The target is the probable endolytic peptidoglycan transglycosylase RlpA from Fibrobacter sp., possibly just one domain of it. The site is made of strands and loops, and the binder is a 70-residue minibinder that meets it with two helices.

Target sequence: MGCAGLNKKISQRQGFNRPQNMQKFYKTKSVKPGEEFKGKASYYGPGFHGKLTASGEVYDQNAMTCAHKTLPFQTKLLVTNLSNQKSVEVVVTDRGPYKDDRILDLSVGAAKKIGLIEAGVAKVSAKIISDK

Starting binder: QSLAEILEAYAEAYRANYERIRNDYEVELKKKGKKPSKLSKKEKEEREREIQKILRKIMKEVLKRLLKQQ

Here is the predicted structure of the unmutated complex.
Amino acid sequence: MGCAGLNKKISQRQGFNRPQNMQKFYKTKSVKPGEEFKGKASYYGPGFHGKLTASGEVYDQNAMTCAHKTLPFQTKLLVTNLSNQKSVEVVVTDRGPYKDDRILDLSVGAAKKIGLIEAGVAKVSAKIISDK
Amino acid sequence: QSLAEILEAYAEAYRANYERIRNDYEVELKKKGKKPSKLSKKEKEEREREIQKILRKIMKEVLKRLLKQQ
Repeated sequence: MGCAGLNKKISQRQGFNRPQNMQKFYKTKSVKPGEEFKGKASYYGPGFHGKLTASGEVYDQNAMTCAHKTLPFQTKLLVTNLSNQKSVEVVVTDRGPYKDDRILDLSVGAAKKIGLIEAGVAKVSAKIISDK
Repeated sequence: QSLAEILEAYAEAYRANYERIRNDYEVELKKKGKKPSKLSKKEKEEREREIQKILRKIMKEVLKRLLKQQ
């Protein structure tokens, strides 16, 4: 690998862009498409629109996003409100929730799509979905 | 990304995450029939300590991500 000045046949860095190899080295929770978990979900309170999330993305209350304590950012979830069976796909962009036994906080937009706003909290099922 | 941009993003994330955590505590108090203005000085100090423990964990992750964006 010491052939400076030539050589692009050796994988140094190969791809020297390393995005895909960085996935191998991240210490993230293992994610299996199709994995499903249940718990209580709520949604972001007022006043957070436009503020930075833990992922560094700006929270847009109209986008379909969620907060989770440990799932890797950009994980896609199919979230189903178990009281009415309405579903929405969301992307994990933030951390939390931190109080009580909730497993997810949805964006306001996602909560609207599954009829969660009036109840404030509901039991949900969240399924990790593969990108298709 | 300059150092100034990293520090600004960190401060913005700190404020946003602090507000989210504090909002969780206010919602929980409301469920218990209590108002934040009725908390004693000691109760407010304990809430703040709990918030700071959570925030420390989050801000470690935030900083790690901000440094990787360089």

At this site the target offers aromatic and aliphatic side chains (Y44, F48, L52, F73, Y98), accessible backbone at A54 and S55, and a mix of charges (K51, D94, R95, K99, D100, R102, D105). Every structure and outcome here is computed, and none is measured. Each mutant is compared with the template, the best design so far, which at first is the starting binder.

## V62T

What happens to binding when the binder carries V62T? V62, in the second helix, rests against target A54.

Binding is predicted to improve greatly, and this mutant becomes the template. T62 still touches target A54 and adds a hydrogen bond to its backbone, while binder R65 gains a salt bridge to target E57. Threonine is close to valine in shape, so it probably supplies a polar partner for the backbone without spoiling the fit.

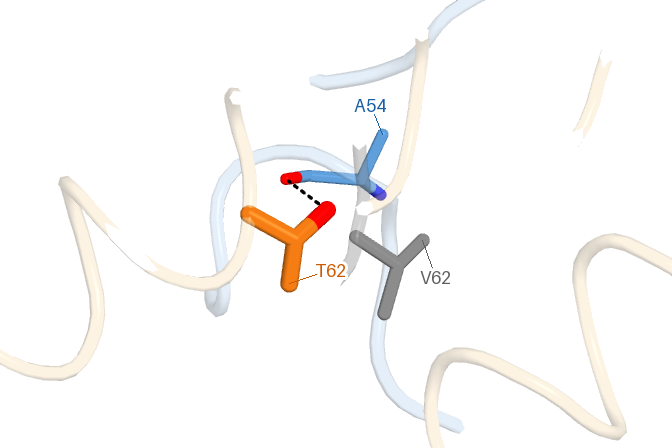
V62T beside target A54, with the old side chain in gray, the new one in orange and the target in blue. These views use one predicted model apiece and draw its polar contacts as dashes; some don't hold up in repeat predictions, and the text doesn't count them.

## I21V

Binder I21, in the first helix, lies against target Y98. Suppose someone claims that I21V makes a better binder than the template: do the predictions agree?

They disagree, showing far weaker binding, so the template stays. V21 still reaches target Y98, and binder A13 settles against target L52. No lost contact explains the drop, though the shorter side chain may cover the aromatic ring less snugly.

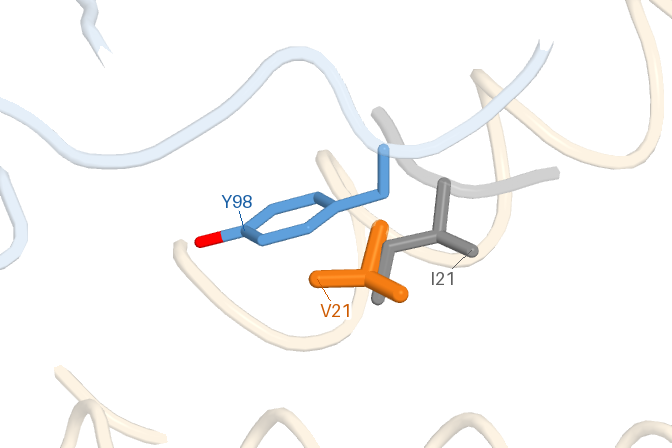
I21V next to target Y98.

## R20K+V27F

Does R20K+V27F, in the first helix, improve binding? Binder R20 lies against target Y44 and F48, forms salt bridges with D94 and D105, and hydrogen bonds to the backbone of R95. Binder V27 makes no lasting contact.

No, it is a large predicted regression and is dropped. The mutant cannot be placed reliably on the target, so its contacts are unknown. Lysine may fail to reproduce arginine's polar network, but the effects of the two edits cannot be separated here.

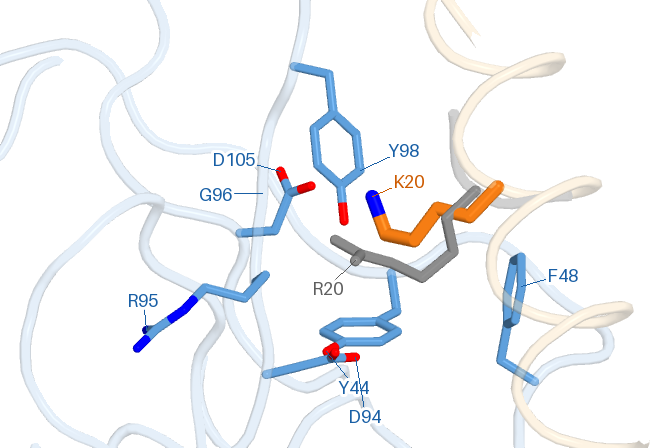
R20K overlaid on the template's pose, with target Y44, F48, D94, R95 and D105.

## R20K+Y25L

Would R20K+Y25L bind less well than the template? It replaces the same arginine, along with binder Y25, a first-helix residue that leans on target K99.

Yes, it is expected to bind less well, and neither edit is kept. K20 retains arginine's contacts except the salt bridge to target D94. L25 still touches target K99, which loses its packing with binder D24 and gains a salt bridge with binder E50. A single amine probably spans two aspartates less easily than a broad guanidinium group does, though Y25L may share the blame.

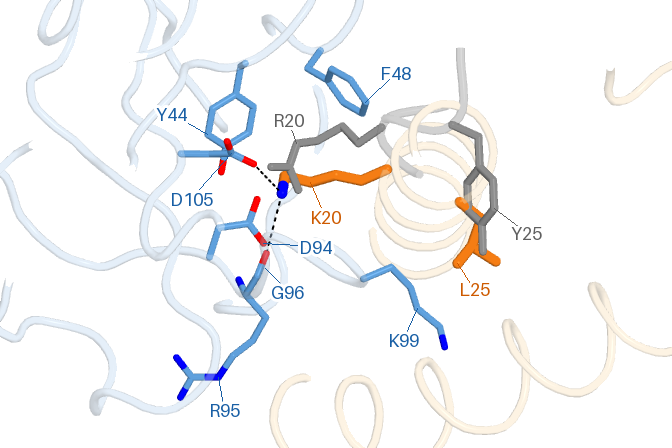
R20K+Y25L with target Y44, F48, D94, R95, K99 and D105.

## A9I

Binder A9, in the first helix, only grazes target L52. What is the call on A9I: keep, cut or indifferent?

Indifferent, since predicted binding is flat, and the template is unchanged. I9 also just brushes target L52. The binder shifts, bringing its A13 against target L52, while its A16 and T62 lose their packing on target K51 and A54 respectively. These changes may roughly cancel.

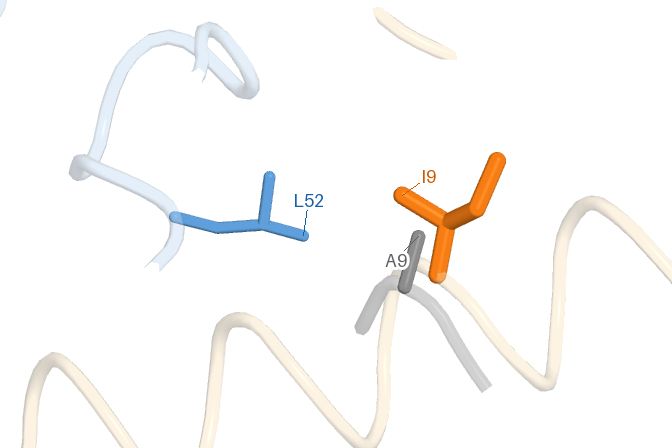
A9I near target L52.

## I58Q+Q70M

How does binding respond to I58Q+Q70M? Binder I58, in the second helix, nestles against target A54, R95 and Y98, while Q70, at the binder's tail, skims target K8.

Binding is predicted to deteriorate, so the template stands. Q58 stays against target A54 and R95 but trades packing on Y98 for a hydrogen bond, and M70 finds no stable partner. The binder shifts, and its R65 loses the salt bridge to target E57. A polar amide may suit this spot less than a hydrophobic side chain, but neither edit is tested alone.

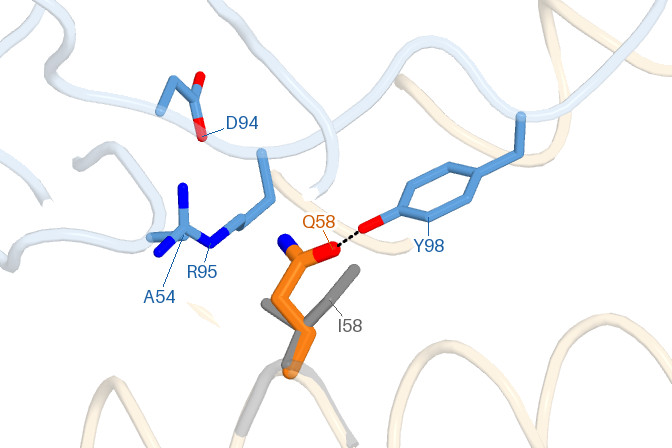
I58Q among target A54, D94, R95 and Y98.

## E19Y

Binder E19, in the first helix, touches target F48 and forms a salt bridge with target K51. Is it fair to claim that E19Y binds better than the template?

No, modelled binding is far worse, and the edit is discarded. No dependable bound arrangement emerges, so contacts cannot explain the result. One possibility is that the bulky ring does not fit beside target F48.

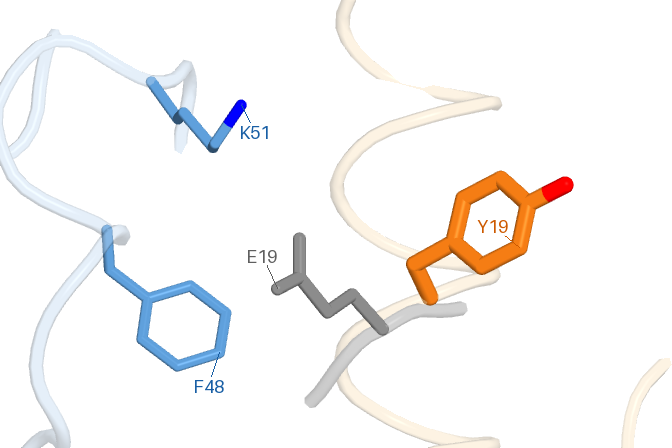
E19Y with target F48 and K51.

## A13L

Is A13L an improvement? In the template, this first-helix alanine lightly brushes target L52 and T53.

No, the prediction is a severe regression, and alanine stays. The binder adopts a different pose, with L13 against target M22, F25 and Y26. The helix probably passes too close to the original site to leave room for leucine.

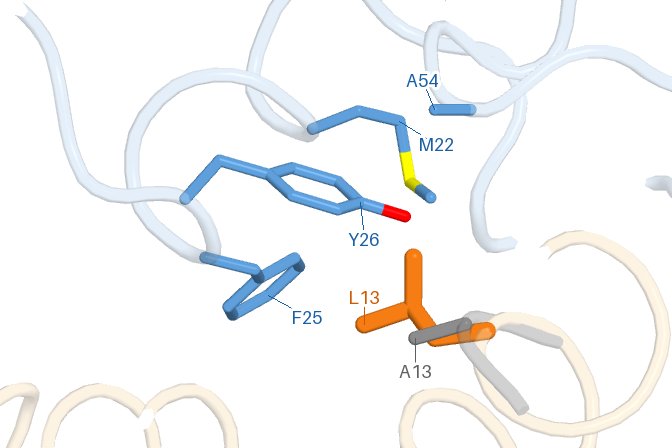
A13L with target M22, F25, Y26 and A54, the template overlaid on the mutant's pose.

## R20E

Would R20E bind less well than the template? It replaces the binder arginine that lies against target Y44 and F48 and bridges target D94 and D105.

Yes, far less well by prediction, so it is not carried forward. The mutant has no trustworthy placement on the target. A negative charge facing two aspartates would likely turn attraction into repulsion.

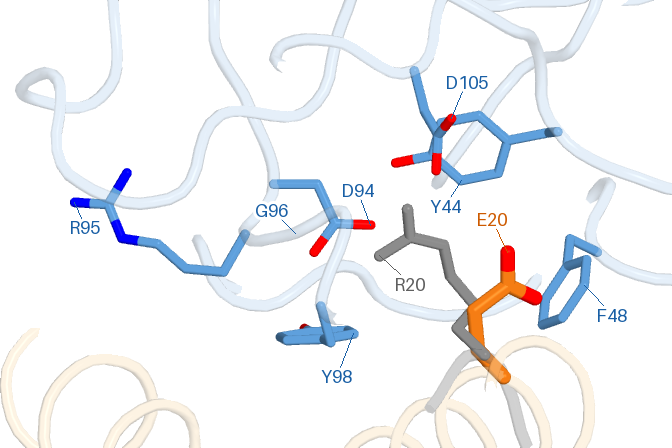
R20E overlaid on the template's pose, with target Y44, F48, D94, R95 and D105.

## E19P+K68R

Keep, cut or indifferent for E19P+K68R? Binder E19 contacts target F48 and K51, whereas binder K68, in the second helix, has no regular partner on the target.

Cut, because computed binding worsens sharply. The binder sits differently, with P19 on target F25 and R68 just reaching target P46. Proline lacks the backbone hydrogen that a helix needs and may distort the first helix, although a contribution from K68R cannot be excluded.

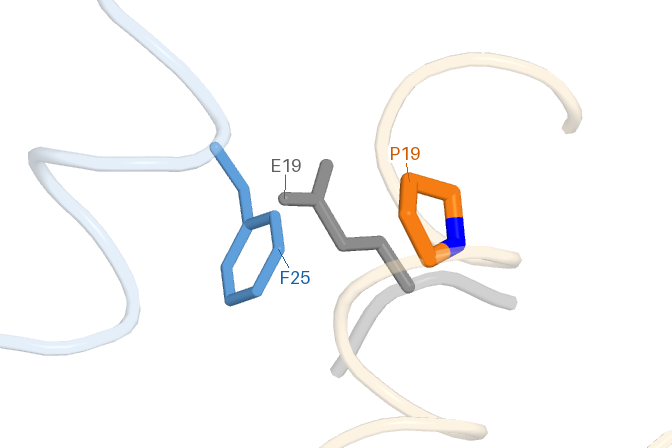
E19P with target F25, the template overlaid on the mutant's pose.

## A9I+E28D

What does A9I+E28D do to binding? Both edits fall in the first helix, where A9 grazes target L52 and E28 lies against target K99 in a salt bridge.

Binding is predicted to improve, and both edits enter the template. I9 remains in faint contact with target L52. D28 still touches target K99, but loses the salt bridge and sits near the like-charged D100. As the binder shifts, its A13 meets target L52, its N23 meets target F48, and its K31 nears the like-charged target R102. Binder A16 and T62 lose packing as they do with A9I alone.

Since A9I alone is neutral, the gain seems to need E28D, by itself or in combination. The local charges do not explain it, but the shorter side chain may let the helix seat better.

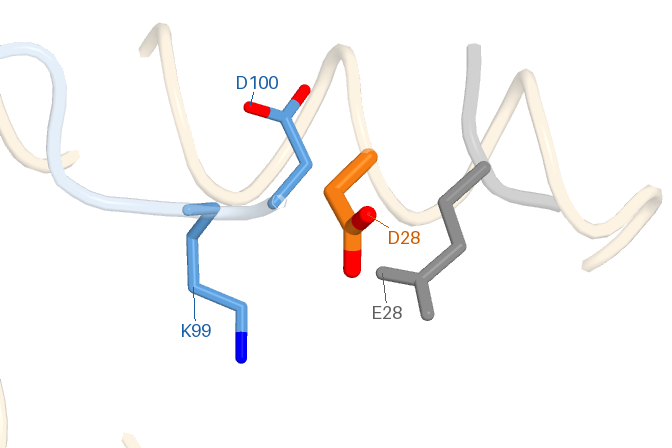
E28D beside target K99 and D100.

## V27F

Binder V27, in the first helix, has no persistent contact with the target. Would a claim that V27F alone beats the template hold up?

No, it is predicted to bind worse, and valine is retained. F27 finds no steady partner either, yet the pose shifts. The contacts give no explanation, but the result suggests that V27F may contribute to the loss with R20K+V27F.

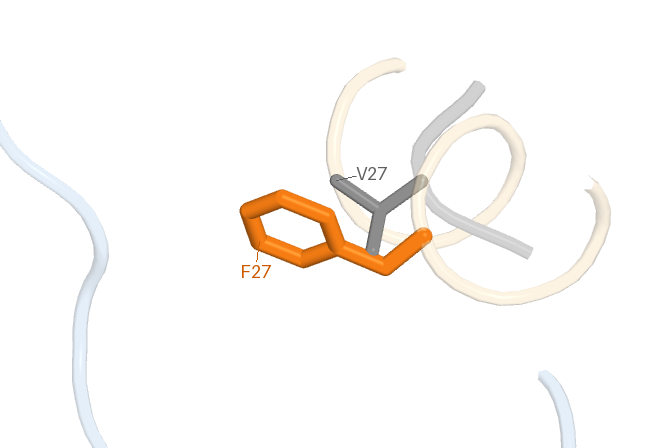
V27F, with no target residue close enough to be drawn.

## Y25L

Does Y25L by itself improve on the template, in which binder Y25 rests on target K99?

No, it is a regression in modelled binding, and tyrosine stays. L25 keeps that contact, but the binder shifts. A flat aromatic ring may support the lysine's long hydrocarbon stem better than branched leucine does.

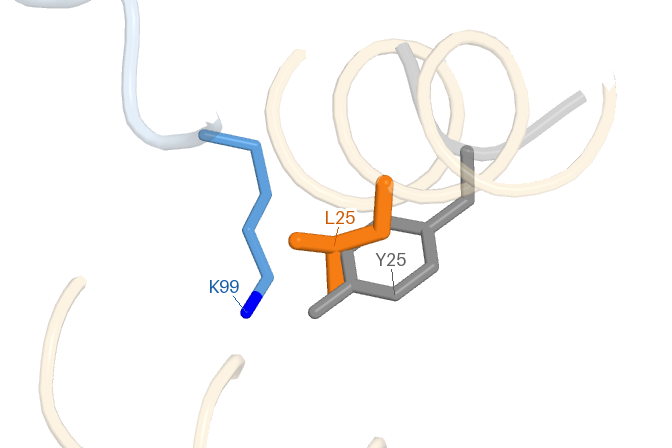
Y25L next to target K99.

## N17P

Binder N17 sits within the first helix, against target A54. Would N17P weaken binding?

Yes, the predicted loss is large, and the template is kept. The binder takes another pose, with P17 against target Y98. Proline probably disrupts the stretch of helix that presents binder R20 and I21.

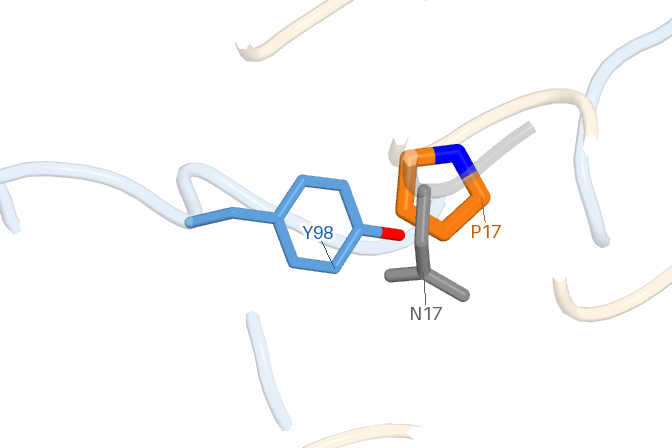
N17P with target Y98, the template overlaid on the mutant's pose.

## R65N

Binder R65, in the second helix, lies against target S55 and F73 and hydrogen bonds to the S55 backbone. Is R65N one to keep, one to cut, or neither?

Keep it: predicted binding improves, and this mutant becomes the template. N65 preserves the backbone hydrogen bond while giving up the packing. The binder shifts, and its T62 again fits against target A54. A compact amide may make the same bond while letting the helix settle closer.

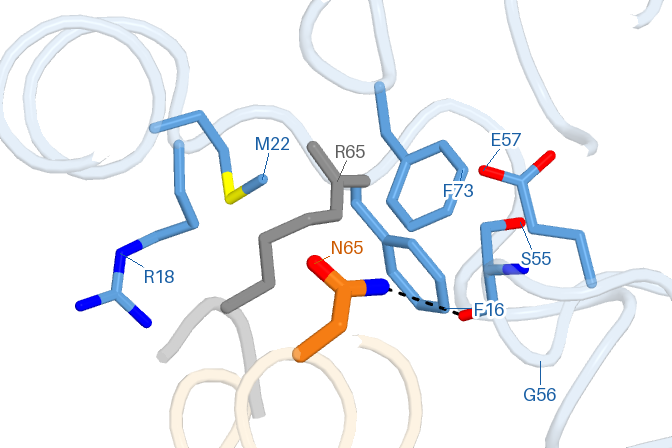
R65N with nearby target residues, including S55, G56, E57 and F73.

## E19N

What happens when E19N replaces the binder glutamate that touches target F48 and pairs with target K51?

Binding is expected to stay level, so the template keeps E19. N19 makes no lasting contact, which suggests that the glutamate's interactions are dispensable. The losses in mutants with tyrosine or proline here are therefore more likely due to bulk or helix distortion than to the missing salt bridge.

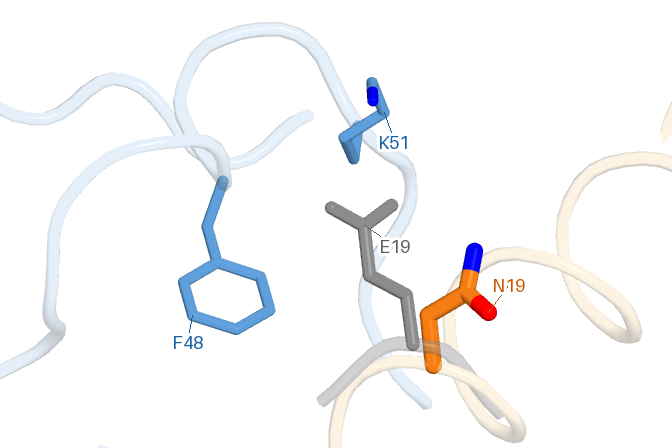
E19N with target F48 and K51.

## What does this target want from a binder?

The best design carries A9I+E28D+V62T+R65N. It is predicted to bind far better than the starting binder, and its interface is modelled with confidence.

Final binder: QSLAEILEIYAEAYRANYERIRNDYEVDLKKKGKKPSKLSKKEKEEREREIQKILRKIMKETLKNLLKQQ

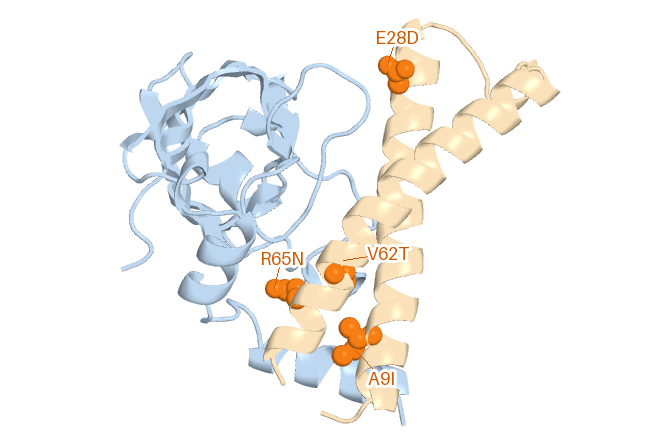
The whole final complex, with the target in pale blue, the binder in pale orange and the side chains that differ from the start as orange spheres.

The predictions favor an unbroken first helix with arginine at position 20, lying against target Y44 and F48 and bridging D94 and D105. Around it they prefer a small residue at binder position 13 by target L52, isoleucine at 21 on target Y98, and tyrosine at 25 on target K99. Aspartate is favored at binder position 28, at least alongside I9, while position 19 accepts either glutamate or asparagine.

On the second helix, the predictions favor compact polar side chains, T62 and N65, that hydrogen bond to the target backbone at A54 and S55. They probably also favor a hydrophobic residue at binder position 58.

They argue against proline within the first helix, leucine at 13, tyrosine at 19, phenylalanine at 27 and a negative charge at 20. Lysine at 20 also looks unfavorable, though it appears only alongside edits that lower predicted binding on their own.